Fitting a nanobody to a bacterial dinitrogenase iron-molybdenum cofactor biosynthesis domain

How does a binder hold a surface where greasy and charged side chains sit side by side? This site on a bacterial dinitrogenase iron-molybdenum cofactor biosynthesis domain-containing protein mixes isoleucines and a methionine with glutamates and lysines, spread over a helix end, strands and loops. Covering nonpolar atoms is generally favorable, but taking water from a charge carries a cost unless a partner replaces it.

Target sequence: MKIAVPVKEKSLTSEVDDRFARAAFIAIYDIENETVEFLENEAIQAHGAGPKMVEALSKKGTNILIAKSVGQNAFTAINQTGIKVYLAKDGTAEENIKSVIEGTATELKEPRPSSH

Starting nanobody (VHH) sequence: EVQLVESGGGLVQTGGSLRLSCTASGSISRFYFIGWYRQVPGTQYELVAGIYRNGALTYEDSVKGRFTISRDNAKNTLYLQMNSLKPEDTGMYYCAGLILGEEDMSWGQGTQVTVSS

Backbone model:
Amino acid sequence: MKIAVPVKEKSLTSEVDDRFARAAFIAIYDIENETVEFLENEAIQAHGAGPKMVEALSKKGTNILIAKSVGQNAFTAINQTGIKVYLAKDGTAEENIKSVIEGTATELKEPRPSSH
Amino acid sequence: EVQLVESGGGLVQTGGSLRLSCTASGSISRFYFIGWYRQVPGTQYELVAGIYRNGALTYEDSVKGRFTISRDNAKNTLYLQMNSLKPEDTGMYYCAGLILGEEDMSWGQGTQVTVSS
């Protein structure tokens, strides 16, 4: 099972980035192998960044996304791929990954725009 | 599919002890994380204690020093030793965990723990 988290730096100790589609990096944690891969977001300036990032996560075999916000277009794309979304808490990517594994995270069932 | 069956709940006085057991129908070693959860009706589930596959432990702060989680892989059983029980420990206790390769947790049916003053 693979869990994706938008991050500010290439580290699991990085804070979760506020915006999914505009994060510089996405951490992809593989639970079974206990390994992490980092995707660099090359489409940050591109039109339709959210759906393009969802496609990239799907190609990586991502099962779960942890995010503070997900726009309508990105959320629609996520539902079409079968990726589940959990609401990120303040803190690190590692802390949020543990919340999902431990079953204490809240599933996001509708879009949640960023606060700004 | 792995089934989880809890036992050992009951009524106990403040300061008393109980030992909960959770038997898995398959190998308990298939869980990446397995633990005990509790719920008072009308509230959210609360993780009480858990064990990762690598042996790392987690405890809720309010039970540290009073509760001990353990795992017996040969018996496919998870245990929760509960000592120095308090009325606030009252609730339905569930065994639940995340199996490698699955997205959803597997849940038992629960066992009631009632601590009288």

The structures and outcomes that follow all come from a structural model, so they are plausible predictions that no measurement has verified. Numbering runs sequentially along each chain and follows no antibody scheme.

At the start, the binder's Y32, F33 and Y52 lie against target I101, while its F33, Y37, L47 and Y52 meet target E102. Binder R53 and D104 form salt bridges with target E34 and K84, respectively. Every mutation is in the binder, and each variant is made from and compared with the best so far, called the working design.

1. What happens with T58V in CDR2 and L100P in CDR3? Result: The pair is predicted to boost binding. Valine replaces threonine's hydroxyl with a methyl and rests against target E102, which threonine only grazed. Proline keeps leucine's contact with target E32 and may stiffen the loop, although binder E103 loses its packing on target M1 and its hydrogen bond to target N63. Either mutation could be responsible for the gain, and both enter the working design.

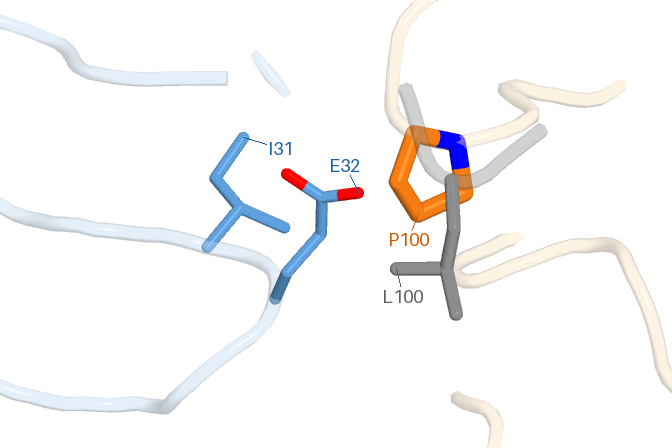
L100P is shown beside target I31 and E32, with the old side chain gray, the new one orange and target residues blue. Each close-up shows one of several predicted models, with close polar atoms joined by dashes; only those that persist from model to model count as bonds in the text.

2. How do V58Q and P100I fare at those same positions? Result: Predicted binding is weaker. Glutamine hardly reaches target E102, while isoleucine still lies against target E32. Binder R53 and E103 gain hydrogen bonds, but binder L98 leaves target M1. Losing valine's compact fit or proline's rigidity could explain the decline.

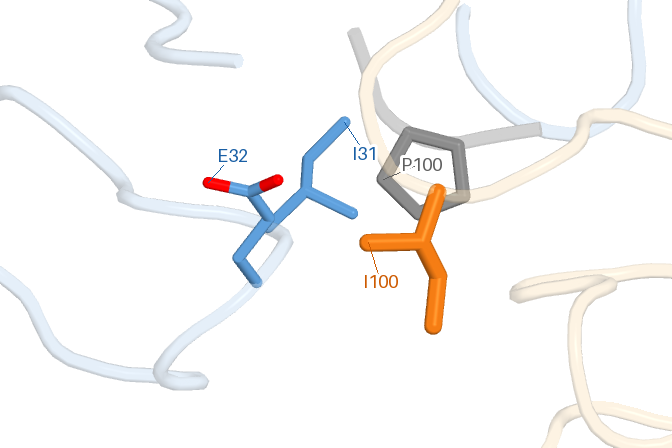
P100I is shown with target I31 and E32.

3. What does shortening a CDR3 acid with E102D do? Result: Predicted binding is essentially unchanged, and the working design stands. Glutamate and aspartate both merely brush target M1, so the binder's position 102 appears to have little at stake.

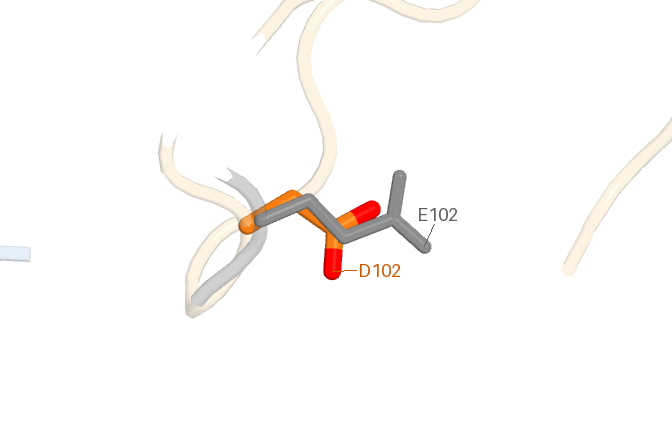
E102D is shown with no target residue near enough to draw.

4. What comes of R53Y in CDR2 with P100R and D104T in CDR3? Result: The combination is expected to reduce affinity. Tyrosine packs against and hydrogen-bonds to target E34, whereas R53 has no stable contact in the working design. However, the new arginine scarcely meets target E32, and threonine cannot maintain the salt bridge to target K84. These losses may outweigh the gains, which include new contacts from binder E103 to target M1 and N63.

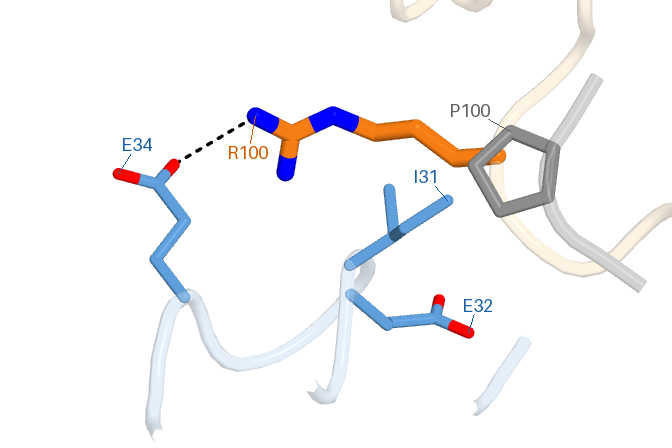
P100R is shown with target I31, E32 and E34.

5. What if CDR1 takes Y32M and F33N while CDR3 takes P100K? Result: Predicted binding is much weaker, and the model cannot place the binder reliably. In the working design, binder Y32 covers target I31, E34 and I101, and binder F33 covers target I101 and E102. Exchanging both rings for a flexible chain and a small amide probably dismantles that nonpolar surface, though the lysine may contribute too.

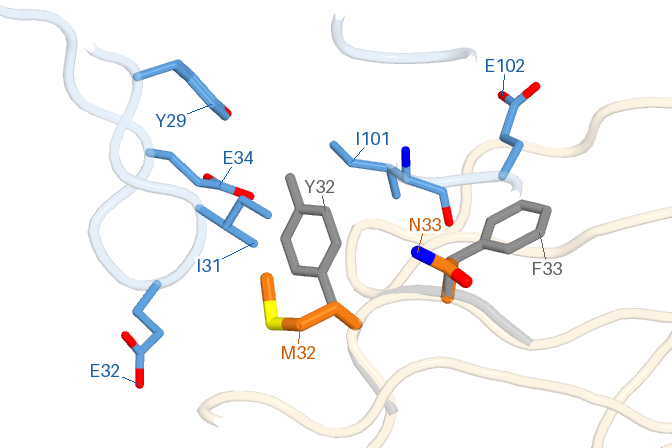
Y32M and F33N are overlaid on the earlier pose, near target I31, E34, I101 and E102.

6. How does the binder respond to two new charges, Y52R in CDR2 and L98D in CDR3? Result: This variant underperforms badly in silico, with no dependable docking arrangement. Binder Y52 normally packs on target I101 and E102 and hydrogen-bonds to the latter, while binder L98 touches target M1 and I101. Arginine might seem a natural partner for glutamate, but both new charges would sit beside an isoleucine, where shedding water is probably costly.

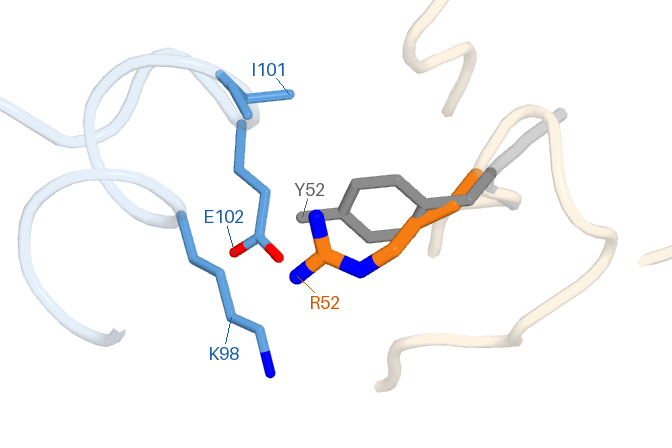
Y52R is overlaid on the earlier pose, near target K98, I101 and E102.

7. What follows from a larger ring, Y52W, together with D104N? Result: The pair is predicted to diminish binding sharply. The binder shifts, and tryptophan lands on target M1, I64 and K84, away from tyrosine's partners, target I101 and E102. Neutral asparagine holds no lasting contact where aspartate paired with target K84. Ring size, the missing charge or both may unseat the original pose.

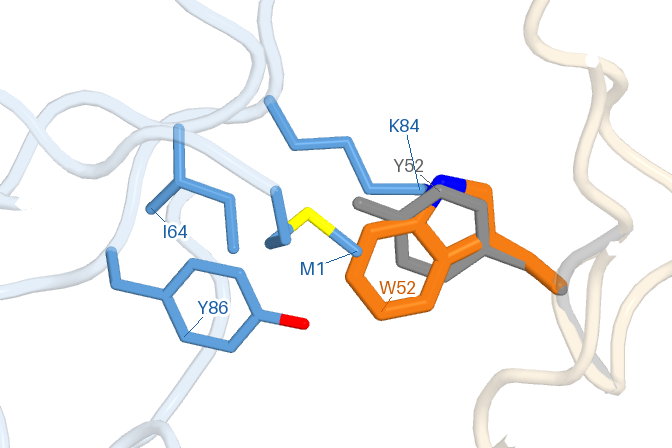
Y52W is shown with the old binder laid onto the new pose, near target M1, I64, K84 and Y86.

8. What does L98R do alone in CDR3? Result: Expected affinity stays about the same, so leucine remains. Arginine's long stem preserves the packing on target M1 and I101, and the residue adds hydrogen bonds to the backbone of target V100 and I101. Perhaps those bonds only repay the cost of partly burying a charge.

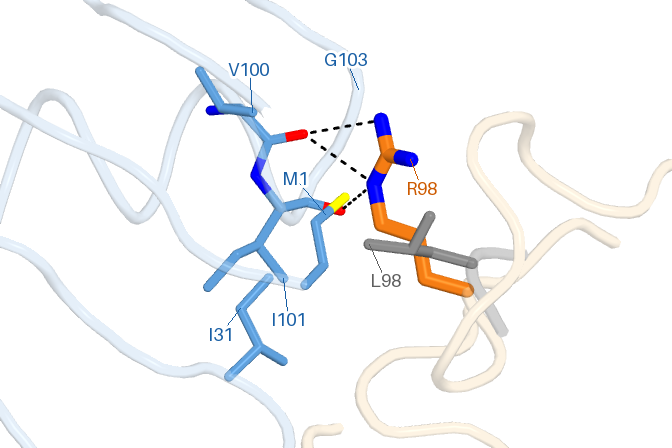
L98R is shown with target M1, I31, V100, I101 and G103.

9. What is the effect of two aromatic additions, V58Y in CDR2 and E102W in CDR3? Result: The variant underperforms in silico. Tyrosine largely gives up valine's contact with target E102, and tryptophan finds no consistent partner. As with glutamine, a longer side chain at binder position 58 seems to fit less well, although neither is tested alone.

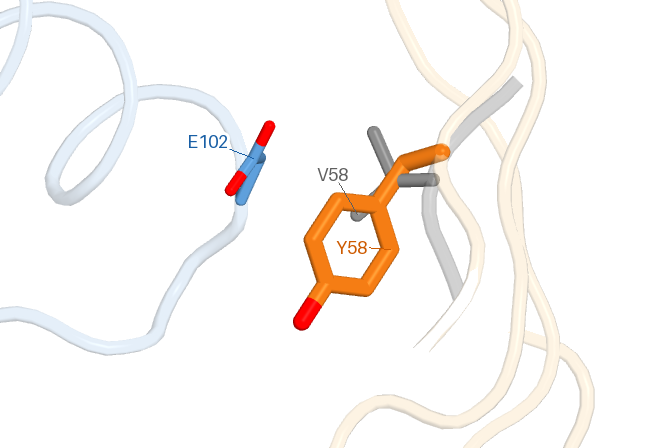
V58Y is shown with target E102.

10. How do two smaller nonpolar residues, Y32I and P100A, compare? Result: Predicted binding holds roughly level, and neither is kept. Isoleucine retains target I31 and picks up target E32, but lacks tyrosine's contacts with target E34 and I101. Alanine only skims target E32, which now hydrogen-bonds to the backbone of binder G101. The rearranged contacts may compensate for those lost, so a ring at binder position 32 is not indispensable here.

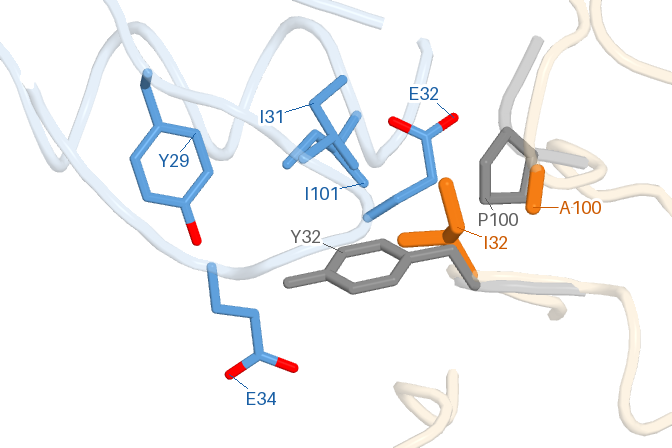
Y32I and P100A are shown with target I31, E32, E34 and I101.

11. What about a smaller, more polar ring in CDR2, Y52H? Result: This single mutation is expected to reduce affinity. Histidine still packs against and hydrogen-bonds to target E102, but no longer covers target I101. Binder Y32 and L98 also lose that isoleucine, and binder P100 loses target E32. Since the hydrogen bond survives, tyrosine's advantage probably lies in its nonpolar reach and its support of neighboring contacts.

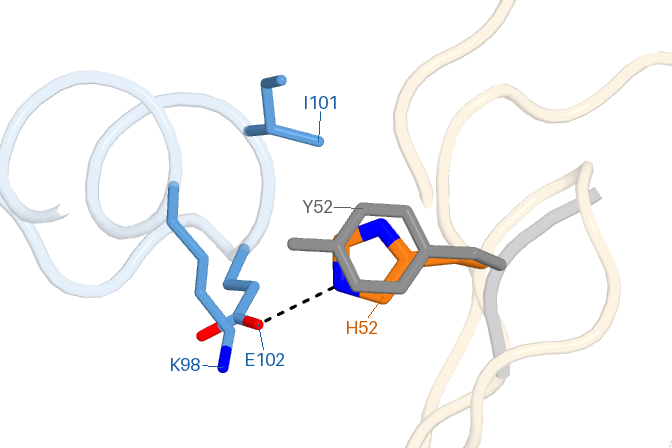
Y52H is shown with target K98, I101 and E102.

12. What happens when F33L, Y52W and V58P arrive together? Result: Predicted binding is far weaker, and no trustworthy pose emerges. All three original residues rest on target E102, and binder F33 and Y52 also share target I101. The replacements remain largely nonpolar, which suggests that shape matters as well as greasiness, although proline could also distort the binder's backbone.

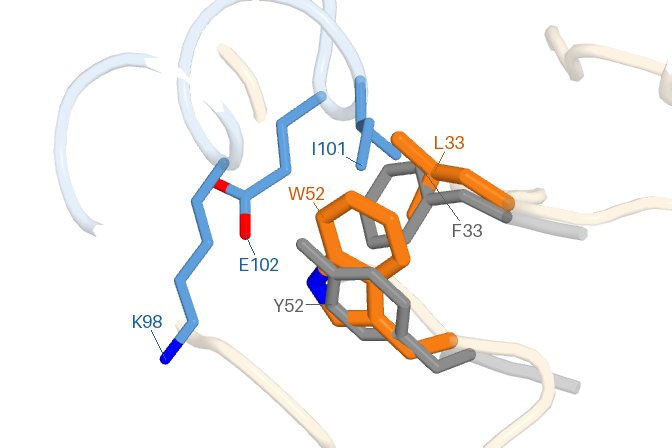
Y52W and F33L are overlaid on the earlier pose, near target K98, I101 and E102.

13. How does the trio F33N, Y52E and L98Y perform? Result: It is expected to reduce affinity severely, and the binder's placement becomes uncertain. Each mutation replaces a side chain that touches target I101. The new glutamate would also face target E102, so repulsion may compound the loss of packing.

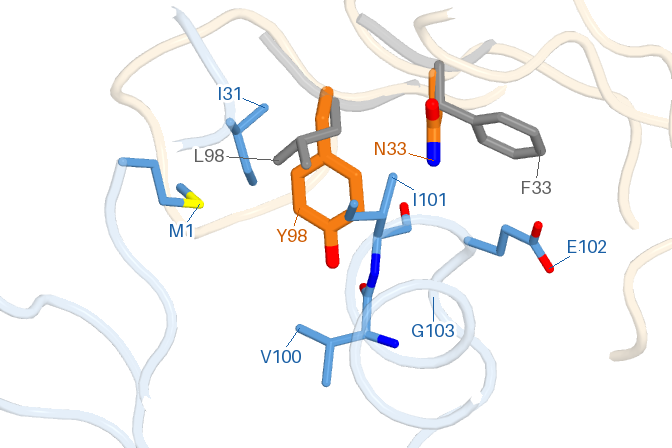
L98Y and F33N are overlaid on the earlier pose, near target M1, I31, I101 and E102.

14. What does M105R do near the end of CDR3? Result: It outperforms the working design in silico and is carried forward. Methionine only grazes target E102 and G103, whereas arginine hydrogen-bonds to the backbone of target V100 and I101, and binder L47 gains contact with target T104. Carbonyls at a helix end often lack partners, which plausibly suits arginine's donors. L98R reaches the same backbone without a predicted benefit, so where the arginine comes from seems to matter.

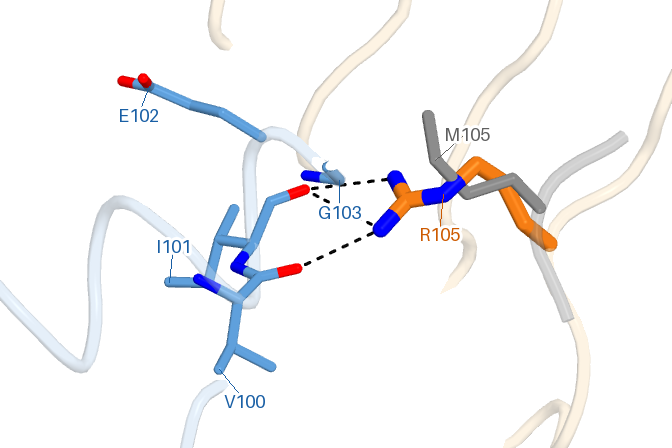
M105R is shown with target V100, I101, E102 and G103.

15. What if CDR1 becomes more polar through Y32E and F33Y? Result: The pair is predicted to diminish binding greatly, leaving no credible pose. In the working design, binder Y32 now hydrogen-bonds to target E34 as well as packing there. Glutamate would put like charges together, while the added hydroxyl at binder position 33 may crowd target I101 and E102. Their separate effects are unknown.

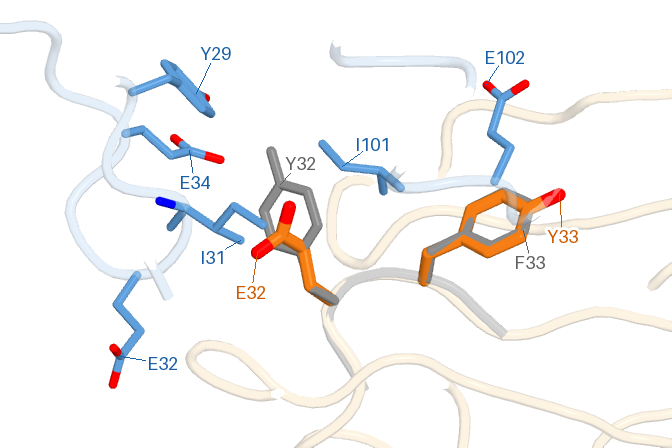
Y32E and F33Y are overlaid on the earlier pose, near target I31, E32, E34, I101 and E102.

16. How do I99K and G101N affect CDR3? Result: The variant performs about equally in silico and is set aside. Neither isoleucine nor lysine steadily touches the target, and asparagine only brushes target M1 and E32. Binder P100 gains a backbone-to-backbone hydrogen bond with target M1, and binder E103 gains contacts with target M1 and N63. These may be offset as binder Y32 loses its bond to target E34 and binder L98 leaves target M1.

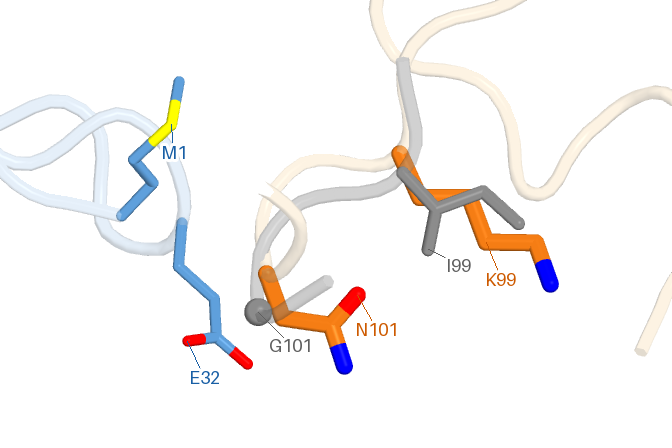
G101N and I99K are shown with target M1 and E32.

17. What happens when Y32G removes a CDR1 side chain altogether? Result: Predicted binding is weaker. Glycine keeps none of tyrosine's contacts with target I31, E34 and I101, and binder L98 also slips off target I101. Alongside the tolerated isoleucine variant, this suggests that the position needs nonpolar bulk.

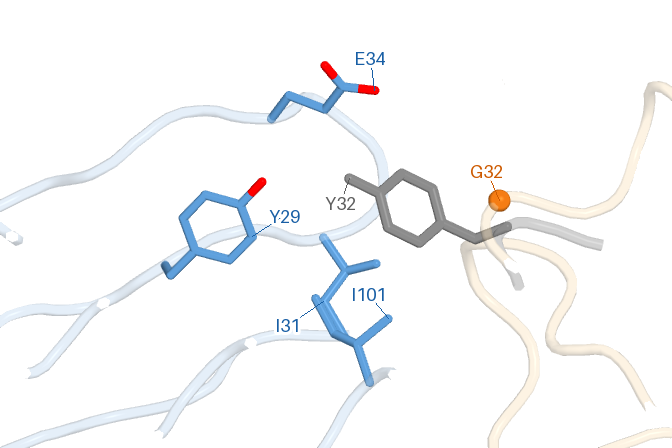
Y32G is shown with target Y29, I31, E34 and I101.

18. And what if Y32G is paired with L98F? Result: The pair underperforms heavily in silico, and the model settles on no reliable pose. Because Y32G alone does less damage, phenylalanine appears to add to the harm in this background. Its rigid ring may fit poorly where leucine lies against target M1 and I101.

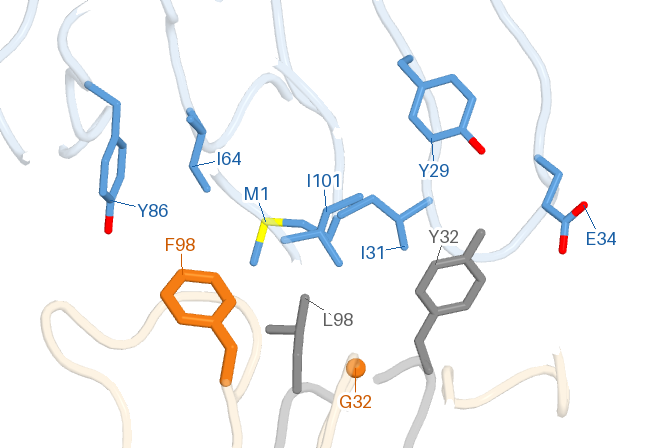
L98F and Y32G are overlaid on the earlier pose, near target M1, I31, E34 and I101.

19. What does E103V do in CDR3 alongside I99K and G101N? Result: The trio is expected to enhance affinity, and all three join the working design. Glutamate has only a glancing contact with target K84, whereas valine nestles against target M1, N63, I64 and K84. Binder K99 and N101 again contribute little direct contact, and the backbone bond from binder P100 to target M1 returns. Since I99K and G101N together are neutral, E103V makes the difference in this setting, probably by filling a partly nonpolar hollow without burying a charge.

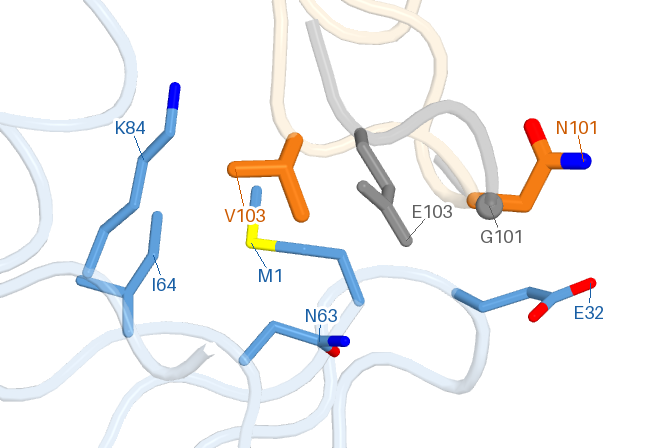
E103V and G101N are shown with target M1, E32, N63, I64 and K84.

The best design overall carries T58V, I99K, L100P, G101N, E103V and M105R. Its predicted binding is far stronger than that of the starting nanobody, and its interface is modelled with confidence.

Final sequence: EVQLVESGGGLVQTGGSLRLSCTASGSISRFYFIGWYRQVPGTQYELVAGIYRNGALVYEDSVKGRFTISRDNAKNTLYLQMNSLKPEDTGMYYCAGLKPNEVDRSWGQGTQVTVSS

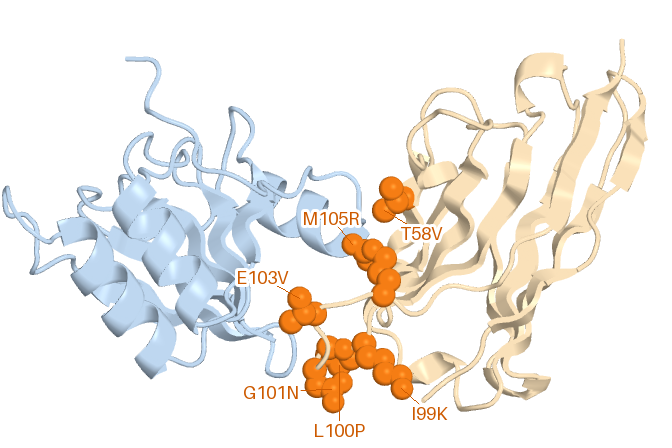
The final complex is shown with the target pale blue, the binder pale orange and the side chains that differ from the start as orange spheres.

So what does this target want? The predictions favor a closely fitted nonpolar cover over target I101, supplied by binder Y32, F33, Y52 and L98. Tyrosine is preferred at position 52, where it also bonds to target E102. Position 32 appears to need nonpolar bulk, and position 98 accepts leucine or arginine. F33 looks worth keeping, though it is never changed alone.

Around this core, the model favors arginine at binder position 105 for the backbone at the target's helix end, and valine at 103 for the hollow by target M1 and I64. It also supports the pairing of binder V58 and P100, against target E102 and E32 respectively, and retaining binder D104 opposite target K84, though none of these is tested in isolation. Binder positions 99 and 102 offer little direct contact.

The predictions argue against stripping side chains from the core, enlarging its rings, or placing acids next to target I101, E34 or E102. Extra hydrogen bonds do not reliably improve predicted binding, and they seem most useful when the nonpolar packing stays intact.